Biochemist: The target is a DUF5678 domain-containing protein from Chloroflexota, possibly just one domain of it: MMTGMLWLDDDKARSLDEKVKRAAAYYEEKYGLAAELCLVNKAMLAEARQVDQVEVRPVNNVILHHFWVGRAQDAAAKGSRAHI

The starting design is an 87-residue minibinder: MKYEIKPIYEYRDGNKVLYIVKVNDKLLAFFLEIKEKGDVIDVEVEAFDLETGEEVLPIDVVISSKGYPNEAKITLQSAVEYYLANQ

A model of the two together, with the target as the first chain:
């Protein structure tokens, strides 16, 4: 079972990539699984890109300075998957 | 264009905090357990719709440094805004 994590980082000295790397490292320490996906507000990122092994994806449903960190199937579960 | 979430009830017992918040037409209860993990604050959040008893959008909230004032209120703000963004 996969879980998501909401990571708050509003440090102005840290780049987006540095923030993603810190969040992904903590995710792996906390859950024992490699992070695959990081969702961020569209104001923070115009186009999806890769940071290490994490896809960083701009979305509308994560607020500014927050990073939703998880695995791809956990993000799809937010959209309600009734059957496999 | 910012707003602060103002709970209608707050109870603290050590590292555990309960908030009751009115969100749109619903009363939600937020149970927080605040833990320091190295240089971050890790908050386990459980939230419930008080009318139905259903758990809503469980999420762990991690504050990336210790230096934030009032970790409980920051977490509540993040959790409520996350809930609203995912309705």
């Amino acid at each position: 079972m996969m879980t998501g994590m909401l990571w708050l980082d509003d440090d102005k000295a840290r780049s987006l990539d540095e923030k993603v790397k810190r969040a992904a490292a903590y995710y792996e320490e906390k859950y024992g699984l490699a992070a695959e996906l990081c969702l961020v507000n569209k104001a923070m990122l115009a186009e999806a890109r890769q940071v290490d092994q994490v896809e960083v994806r701009p979305v509308n449903n994560v607020i500014l300075h927050h990073f939703w960190v998880g695995r791809a199937q956990d993000a799809a579960a937010k959209g309600s998957r009734a059957h496999i | 264009m910012k707003y602060e979430i103002k709970p209608i009830y707050e109870y603290r017992d050590g590292n555990k905090v309960l908030y009751i918040v009115k969100v749109n037409d619903k009363l939600l209860a937020f149970f927080l357990e605040i833990k320091e993990k190295g240089d971050v604050i890790d908050v386990e959040v459980e939230a419930f719709d008080l009318e139905t008893g259903e758990e809503v959008l469980p999420i762990d909230v991690v504050i990336s440094s210790k230096g934030y004032p009032n970790e409980a209120k920051i977490t509540l703000q993040s959790a409520v805004e996350y809930y609203l963004a995912n309705q």

Where do they meet?

Structural biologist: The binder's fifth strand pairs with the backbone of target L6 and L8, while its fourth lies against target W7, Y26 and K30. Its helix covers target N61, I63, H66 and W68. These structures are computed, so every effect on binding is a prediction rather than a measurement.

Biochemist: Let's compare each variant with the best design so far, the parent sequence. What does Y82T/N86D do?

Structural biologist: It is predicted to bind about equally well. On the binder helix, threonine gives up most of the tyrosine's contact with target L6 and W68. Aspartate trades hydrogen bonds to target N61 and K78 for a salt bridge with K78, which may compensate.

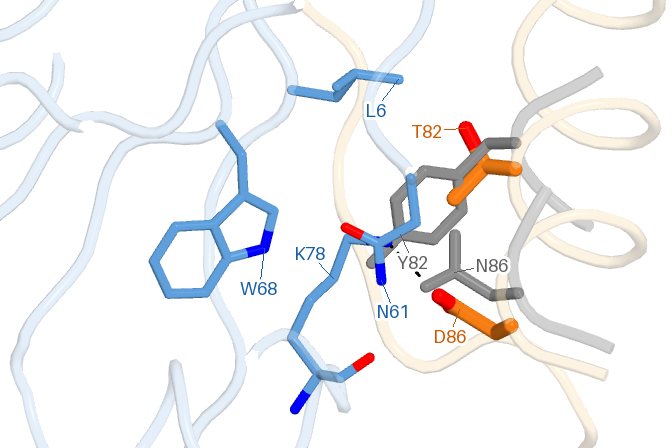
Y82T/N86D beside target L6, N61, W68 and K78, with old side chains gray, new ones orange and target residues blue. Throughout, dashed lines are the polar contacts of just the one model drawn; the text follows the consensus of the predictions, so the two can differ.

Biochemist: And V62I/S65N?

Structural biologist: No real change is expected. Isoleucine keeps the fifth strand's backbone pairing and its contacts with target M5, W7 and Y26. Loop position 65, previously unengaged, gains a hydrogen bond to target R14, without evident benefit.

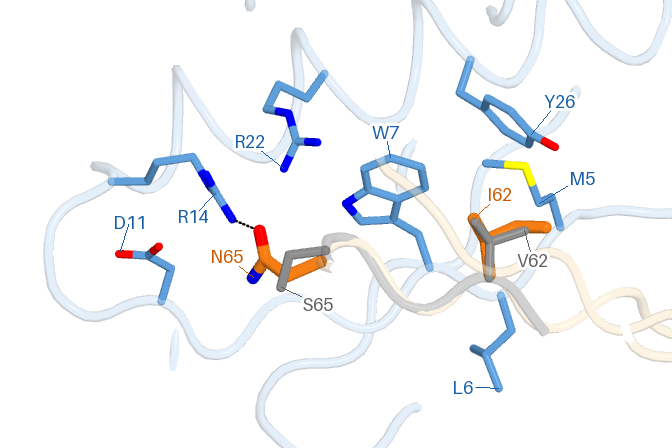
V62I/S65N near target M5, W7, R14 and Y26.

Biochemist: What about V40L/V62I?

Structural biologist: Predicted binding stays level. Leucine on the fourth strand meets target W7 and Y26 as valine does, and position 62 also keeps its partners. The valines may already cover this aromatic patch adequately.

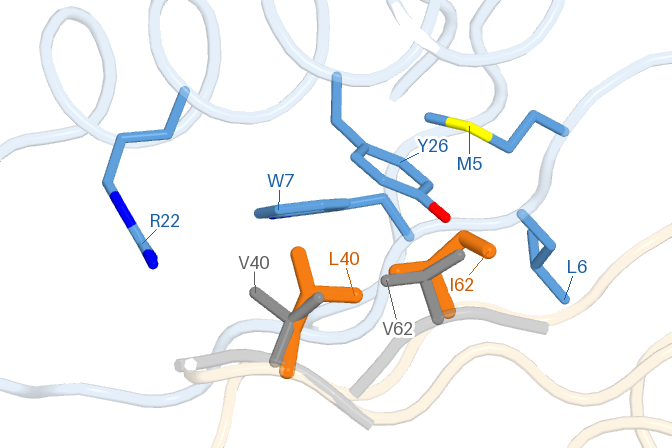
V40L/V62I with target M5, W7 and Y26.

Biochemist: How does D39A/A85M fare?

Structural biologist: It is expected to make little difference. Loop position 39 has no lasting target contact either way. Methionine extends the helix's reach from target N61 to target V62 and I63, so touching more surface doesn't guarantee a gain.

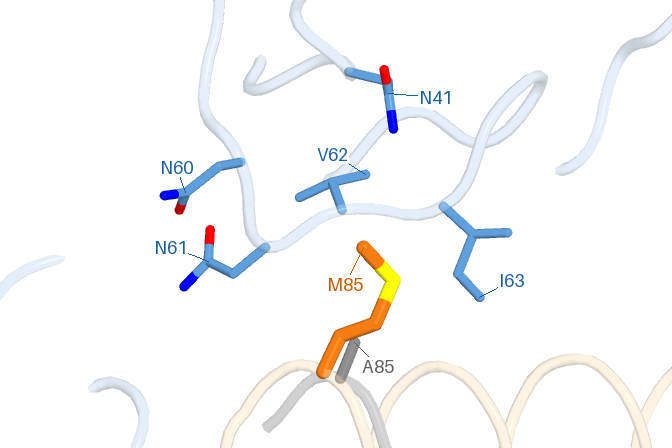
A85M beside target N61, V62 and I63.

Biochemist: What happens with D42P?

Structural biologist: That replacement is expected to hurt. The fourth-strand aspartate hydrogen-bonds to target Y26 and forms a salt bridge with target K30, whereas proline only rests against Y26. Losing those polar links probably matters, and proline, lacking a backbone NH, may also disturb the strand.

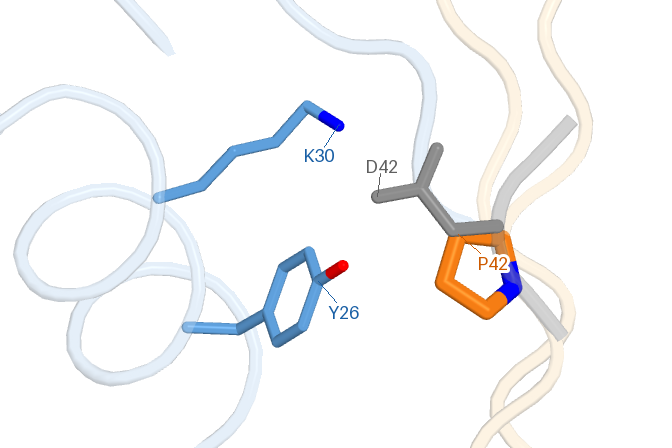
D42P with target Y26 and K30.

Biochemist: And P58S/G67K?

Structural biologist: This variant is predicted to bind better and becomes the parent sequence. Neither original residue holds a steady target contact. Now the loop lysine forms a salt bridge with target D11, and serine grazes target T3. Charge pairing may help, as may removing proline from the fifth strand, but their contributions aren't separated.

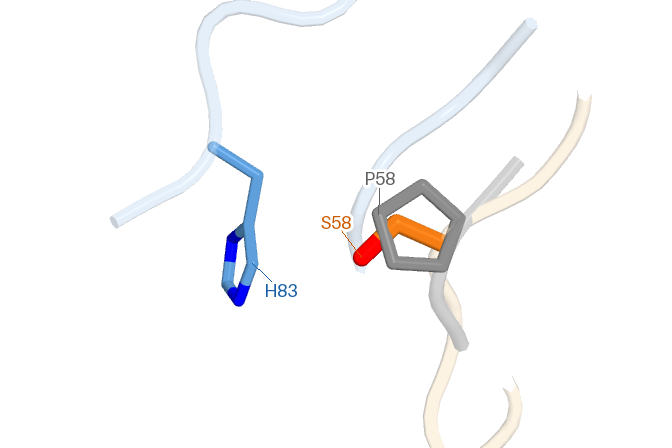
P58S with target H83.

Biochemist: What does S64G do on that background?

Structural biologist: It is expected to be neutral. This loop position loses its packing against target W7 and D9, but its backbone still bonds to target L8 and R22, and now R14. The backbone seems to do the important work.

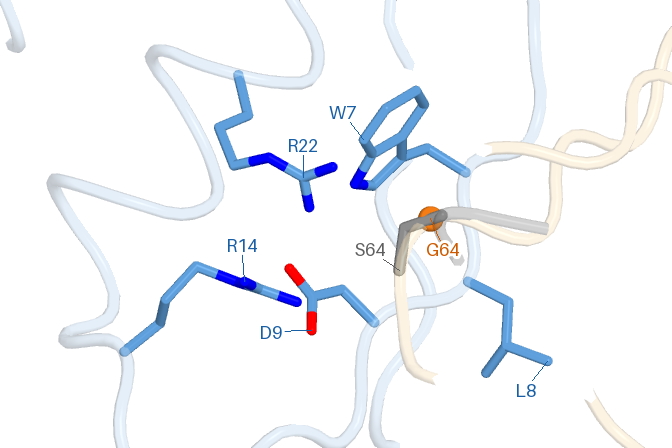
S64G among target W7, L8, D9, R14 and R22.

Biochemist: How about D42G/I63S?

Structural biologist: It is predicted to bind far worse. Glycine loses every contact with target Y26 and K30, while fifth-strand position 63 only brushes target L8 before and after. Together with D42P, this points to the aspartate, though both replacements could also destabilize their strands.

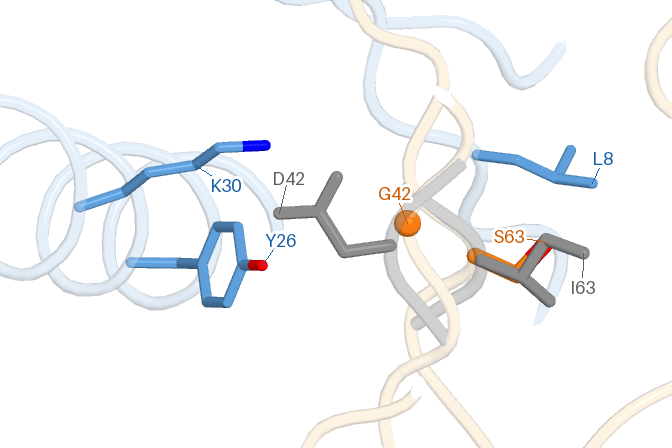
D42G/I63S with target L8, Y26 and K30.

Biochemist: And L57I?

Structural biologist: Binding is predicted to hold steady. Neither isomer makes a lasting target contact from this fifth-strand position, so moving the side chain's branch appears to offer nothing.

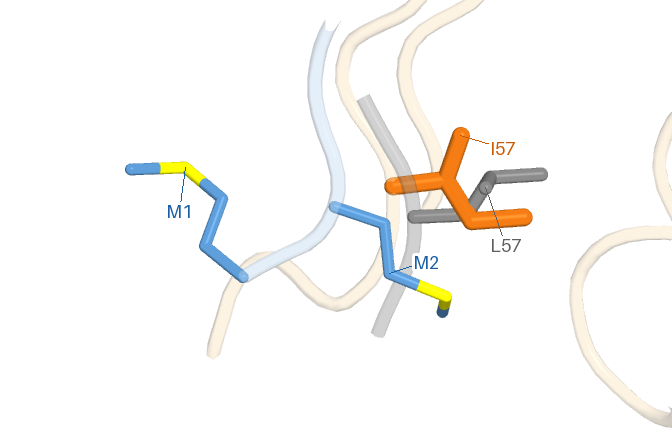
L57I near target M1 and M2.

Biochemist: What comes of S64N/K67L?

Structural biologist: The pair is expected to hurt. Asparagine keeps serine's target partners and hydrogen-bonds to target D9, but leucine cannot keep the salt bridge with target D11. That lost charge pair is the likelier cause, although it isn't isolated here.

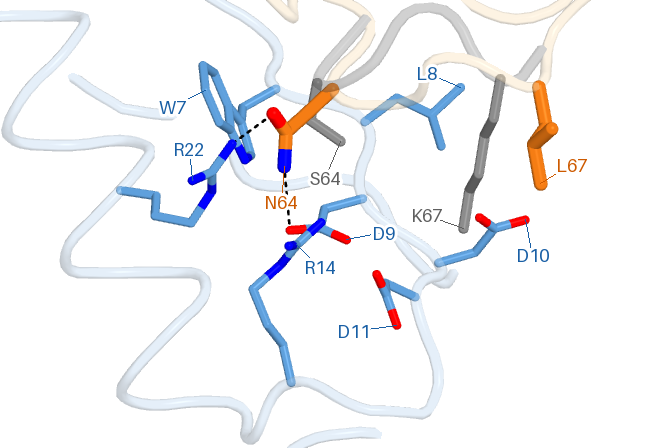
S64N/K67L near target W7, D9, D11 and R22.

Biochemist: What about V56Y/I59N?

Structural biologist: This variant is predicted to bind worse. On the fifth strand, position 56 loses a faint contact with target M1. Position 59 leaves target L6 to touch target G4 and hydrogen-bond to target W68. A polar amide may suit those largely hydrophobic surroundings poorly, though the tyrosine could share responsibility.

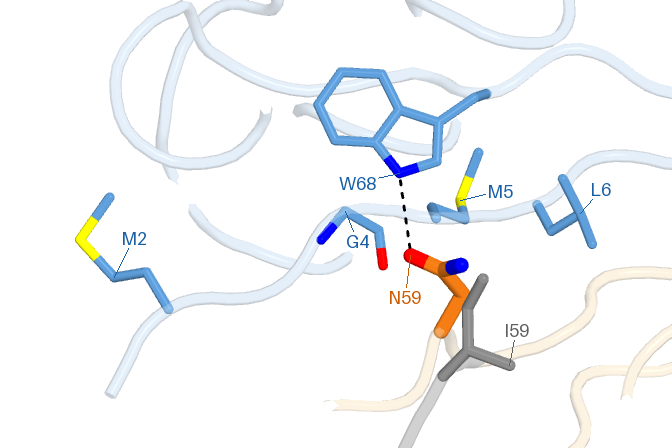
I59N among target G4, L6 and W68.

Biochemist: And K37R/S64Y?

Structural biologist: Little change is expected. On the third strand, lysine sits near the like-charged target K30, whereas arginine skims target Y26. Tyrosine lies against target W7, R14 and R22 and preserves the backbone bond to target L8, again suggesting that position 64 accepts very different sizes.

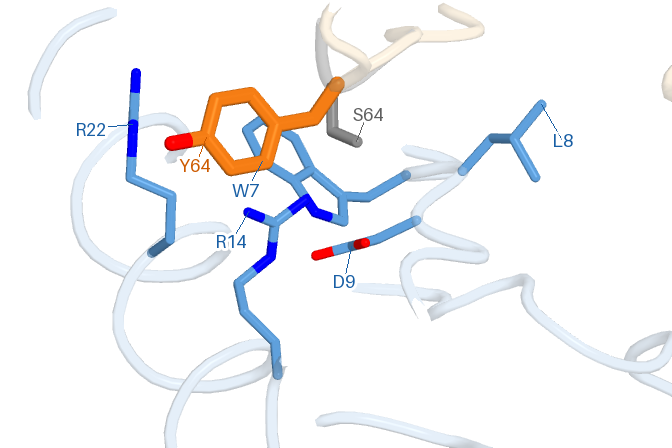
S64Y beside target W7, L8, R14 and R22.

Biochemist: What does L57M do?

Structural biologist: It is expected to help, and it joins the parent sequence. Unlike leucine, methionine settles against target M2. Its neighbors engage too: binder E55 meets target M1, binder V56 pairs with the backbone of target M2, and binder I59 touches target T3. The flexible, unbranched chain may reach where leucine and isoleucine cannot, securing the target's N-terminus along the strand.

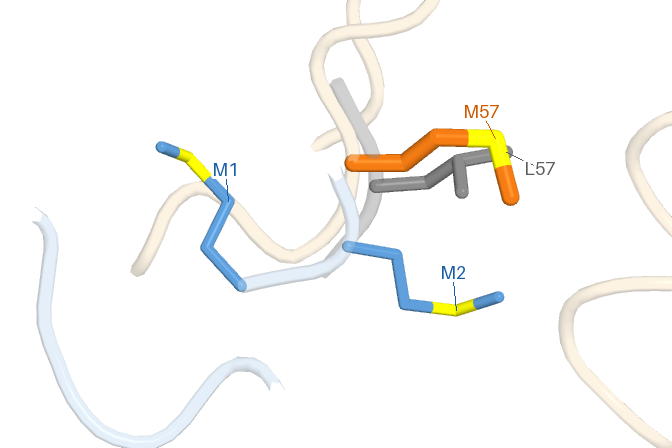
L57M near target M1 and M2.

Biochemist: And S58M, next door?

Structural biologist: Predicted binding is much the same. Both residues touch target M1 and pair with target M2 through the backbone, which needs no longer side chain.

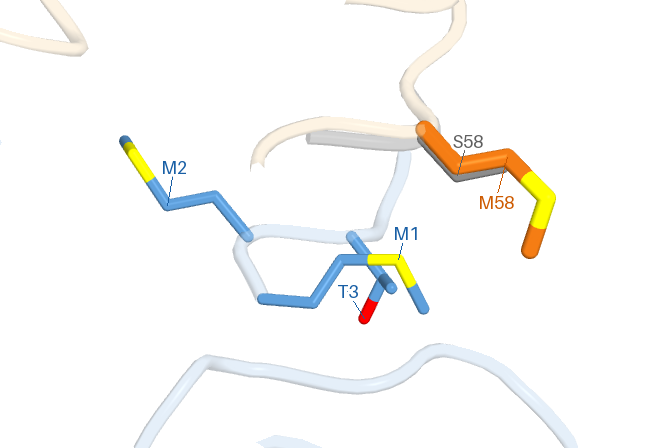
S58M alongside target M1, M2 and T3.

Biochemist: How does Y83F compare?

Structural biologist: It is expected neither to help nor to hurt. Either ring on the binder helix lies against target M2, so the hydroxyl appears dispensable.

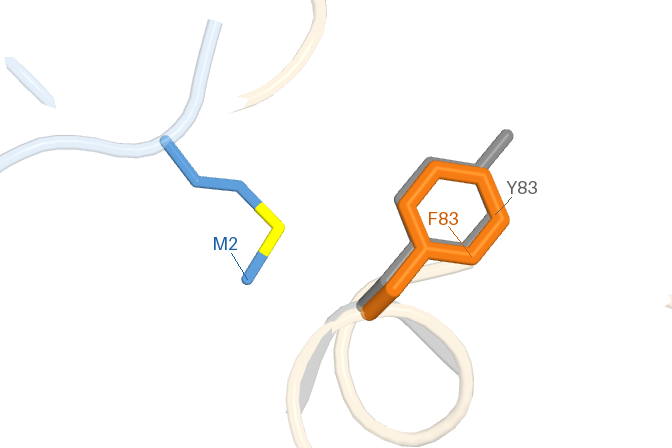
Y83F beside target M2.

Biochemist: What about S58Q/S78Q?

Structural biologist: Together they are predicted to bind worse. Position 58 keeps its backbone bond but loses contact with target M1. On the helix, position 78 still touches target H66 but no longer hydrogen-bonds to it, perhaps because glutamine is too long. Either loss could matter.

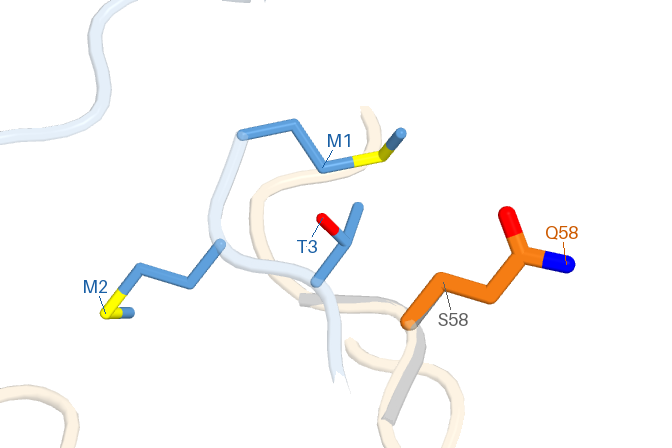
S58Q alongside target M1, M2 and T3.

Biochemist: And Y82F?

Structural biologist: It is predicted to match the parent sequence. Phenylalanine loses contact with target V62 but stays against target M2 and L6, nonpolar partners for which the ring seems sufficient.

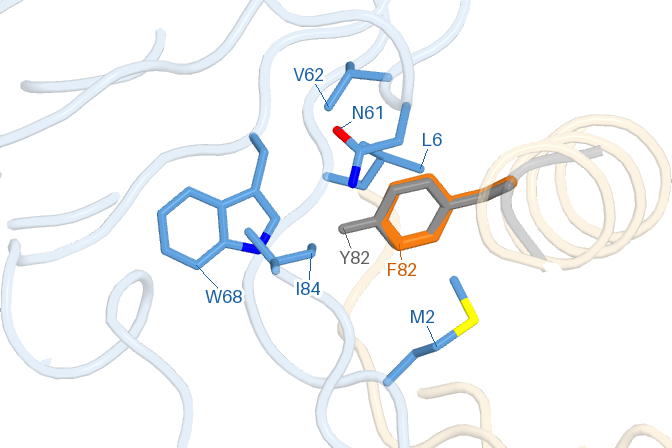
Y82F among target M2, L6, V62 and W68.

Biochemist: What happens with I59V?

Structural biologist: The expected effect is negligible. Valine keeps the contact with target T3 and, like isoleucine, is hydrophobic and beta-branched, which suits a strand.

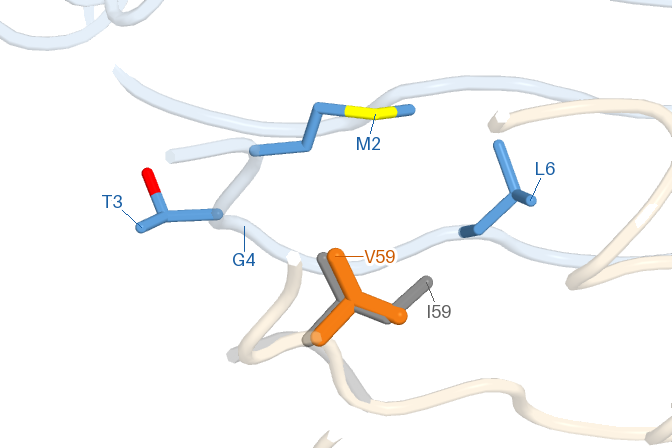
I59V near target M2, T3, G4 and L6.

Biochemist: And I63Y?

Structural biologist: This replacement is expected to hurt. Tyrosine makes fuller contact with target L8 than isoleucine does, so the local contacts don't explain the result. Elsewhere, binder D60 loses packing with target K30, and binder Y82 with target V62, but both losses also occur in neutral variants.

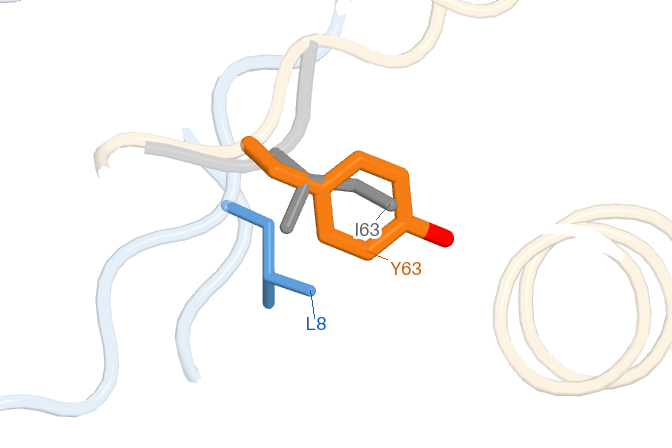
I63Y beside target L8.

Biochemist: Which design comes out best overall?

Structural biologist: The one carrying L57M/P58S/G67K. It is predicted to bind far better than the starting design, and its interface is modeled with confidence: MKYEIKPIYEYRDGNKVLYIVKVNDKLLAFFLEIKEKGDVIDVEVEAFDLETGEEVMSIDVVISSKKYPNEAKITLQSAVEYYLANQ

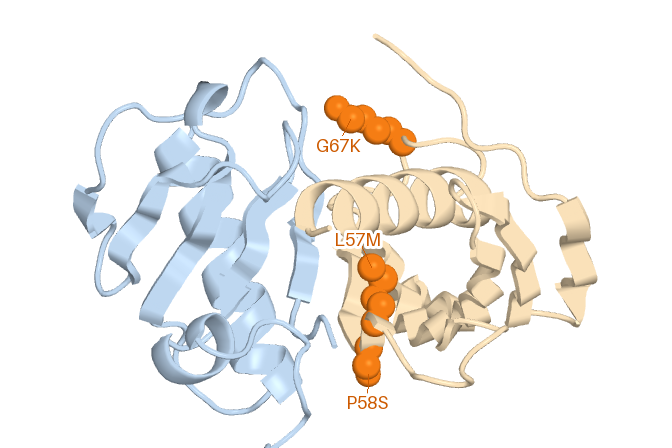
The final complex, with the target pale blue, the binder pale orange and the L57M/P58S/G67K side chains as orange spheres.

Biochemist: So what does this target want from a binder?

Structural biologist: The predictions favor a strand, binder positions 56 to 62 and on to loop position 64, that pairs with the backbone of target M2, G4, L6 and L8. Along it they favor methionine at 57, serine or methionine at 58, and isoleucine or valine at 59. Aliphatic side chains at binder 40 and 62 cover target W7 and Y26.

Around that core, they favor matched charges: binder D42 and D60 facing target K30, and binder K67 facing target D11. On the helix, binder S78 bonds to target H66, and either tyrosine or phenylalanine serves at 82 and 83.

They argue against proline at binder 42 and tyrosine at 63. Less certainly, because these come in pairs, they disfavor glycine at 42, asparagine at 59, leucine at 67 and glutamine at 58 or 78.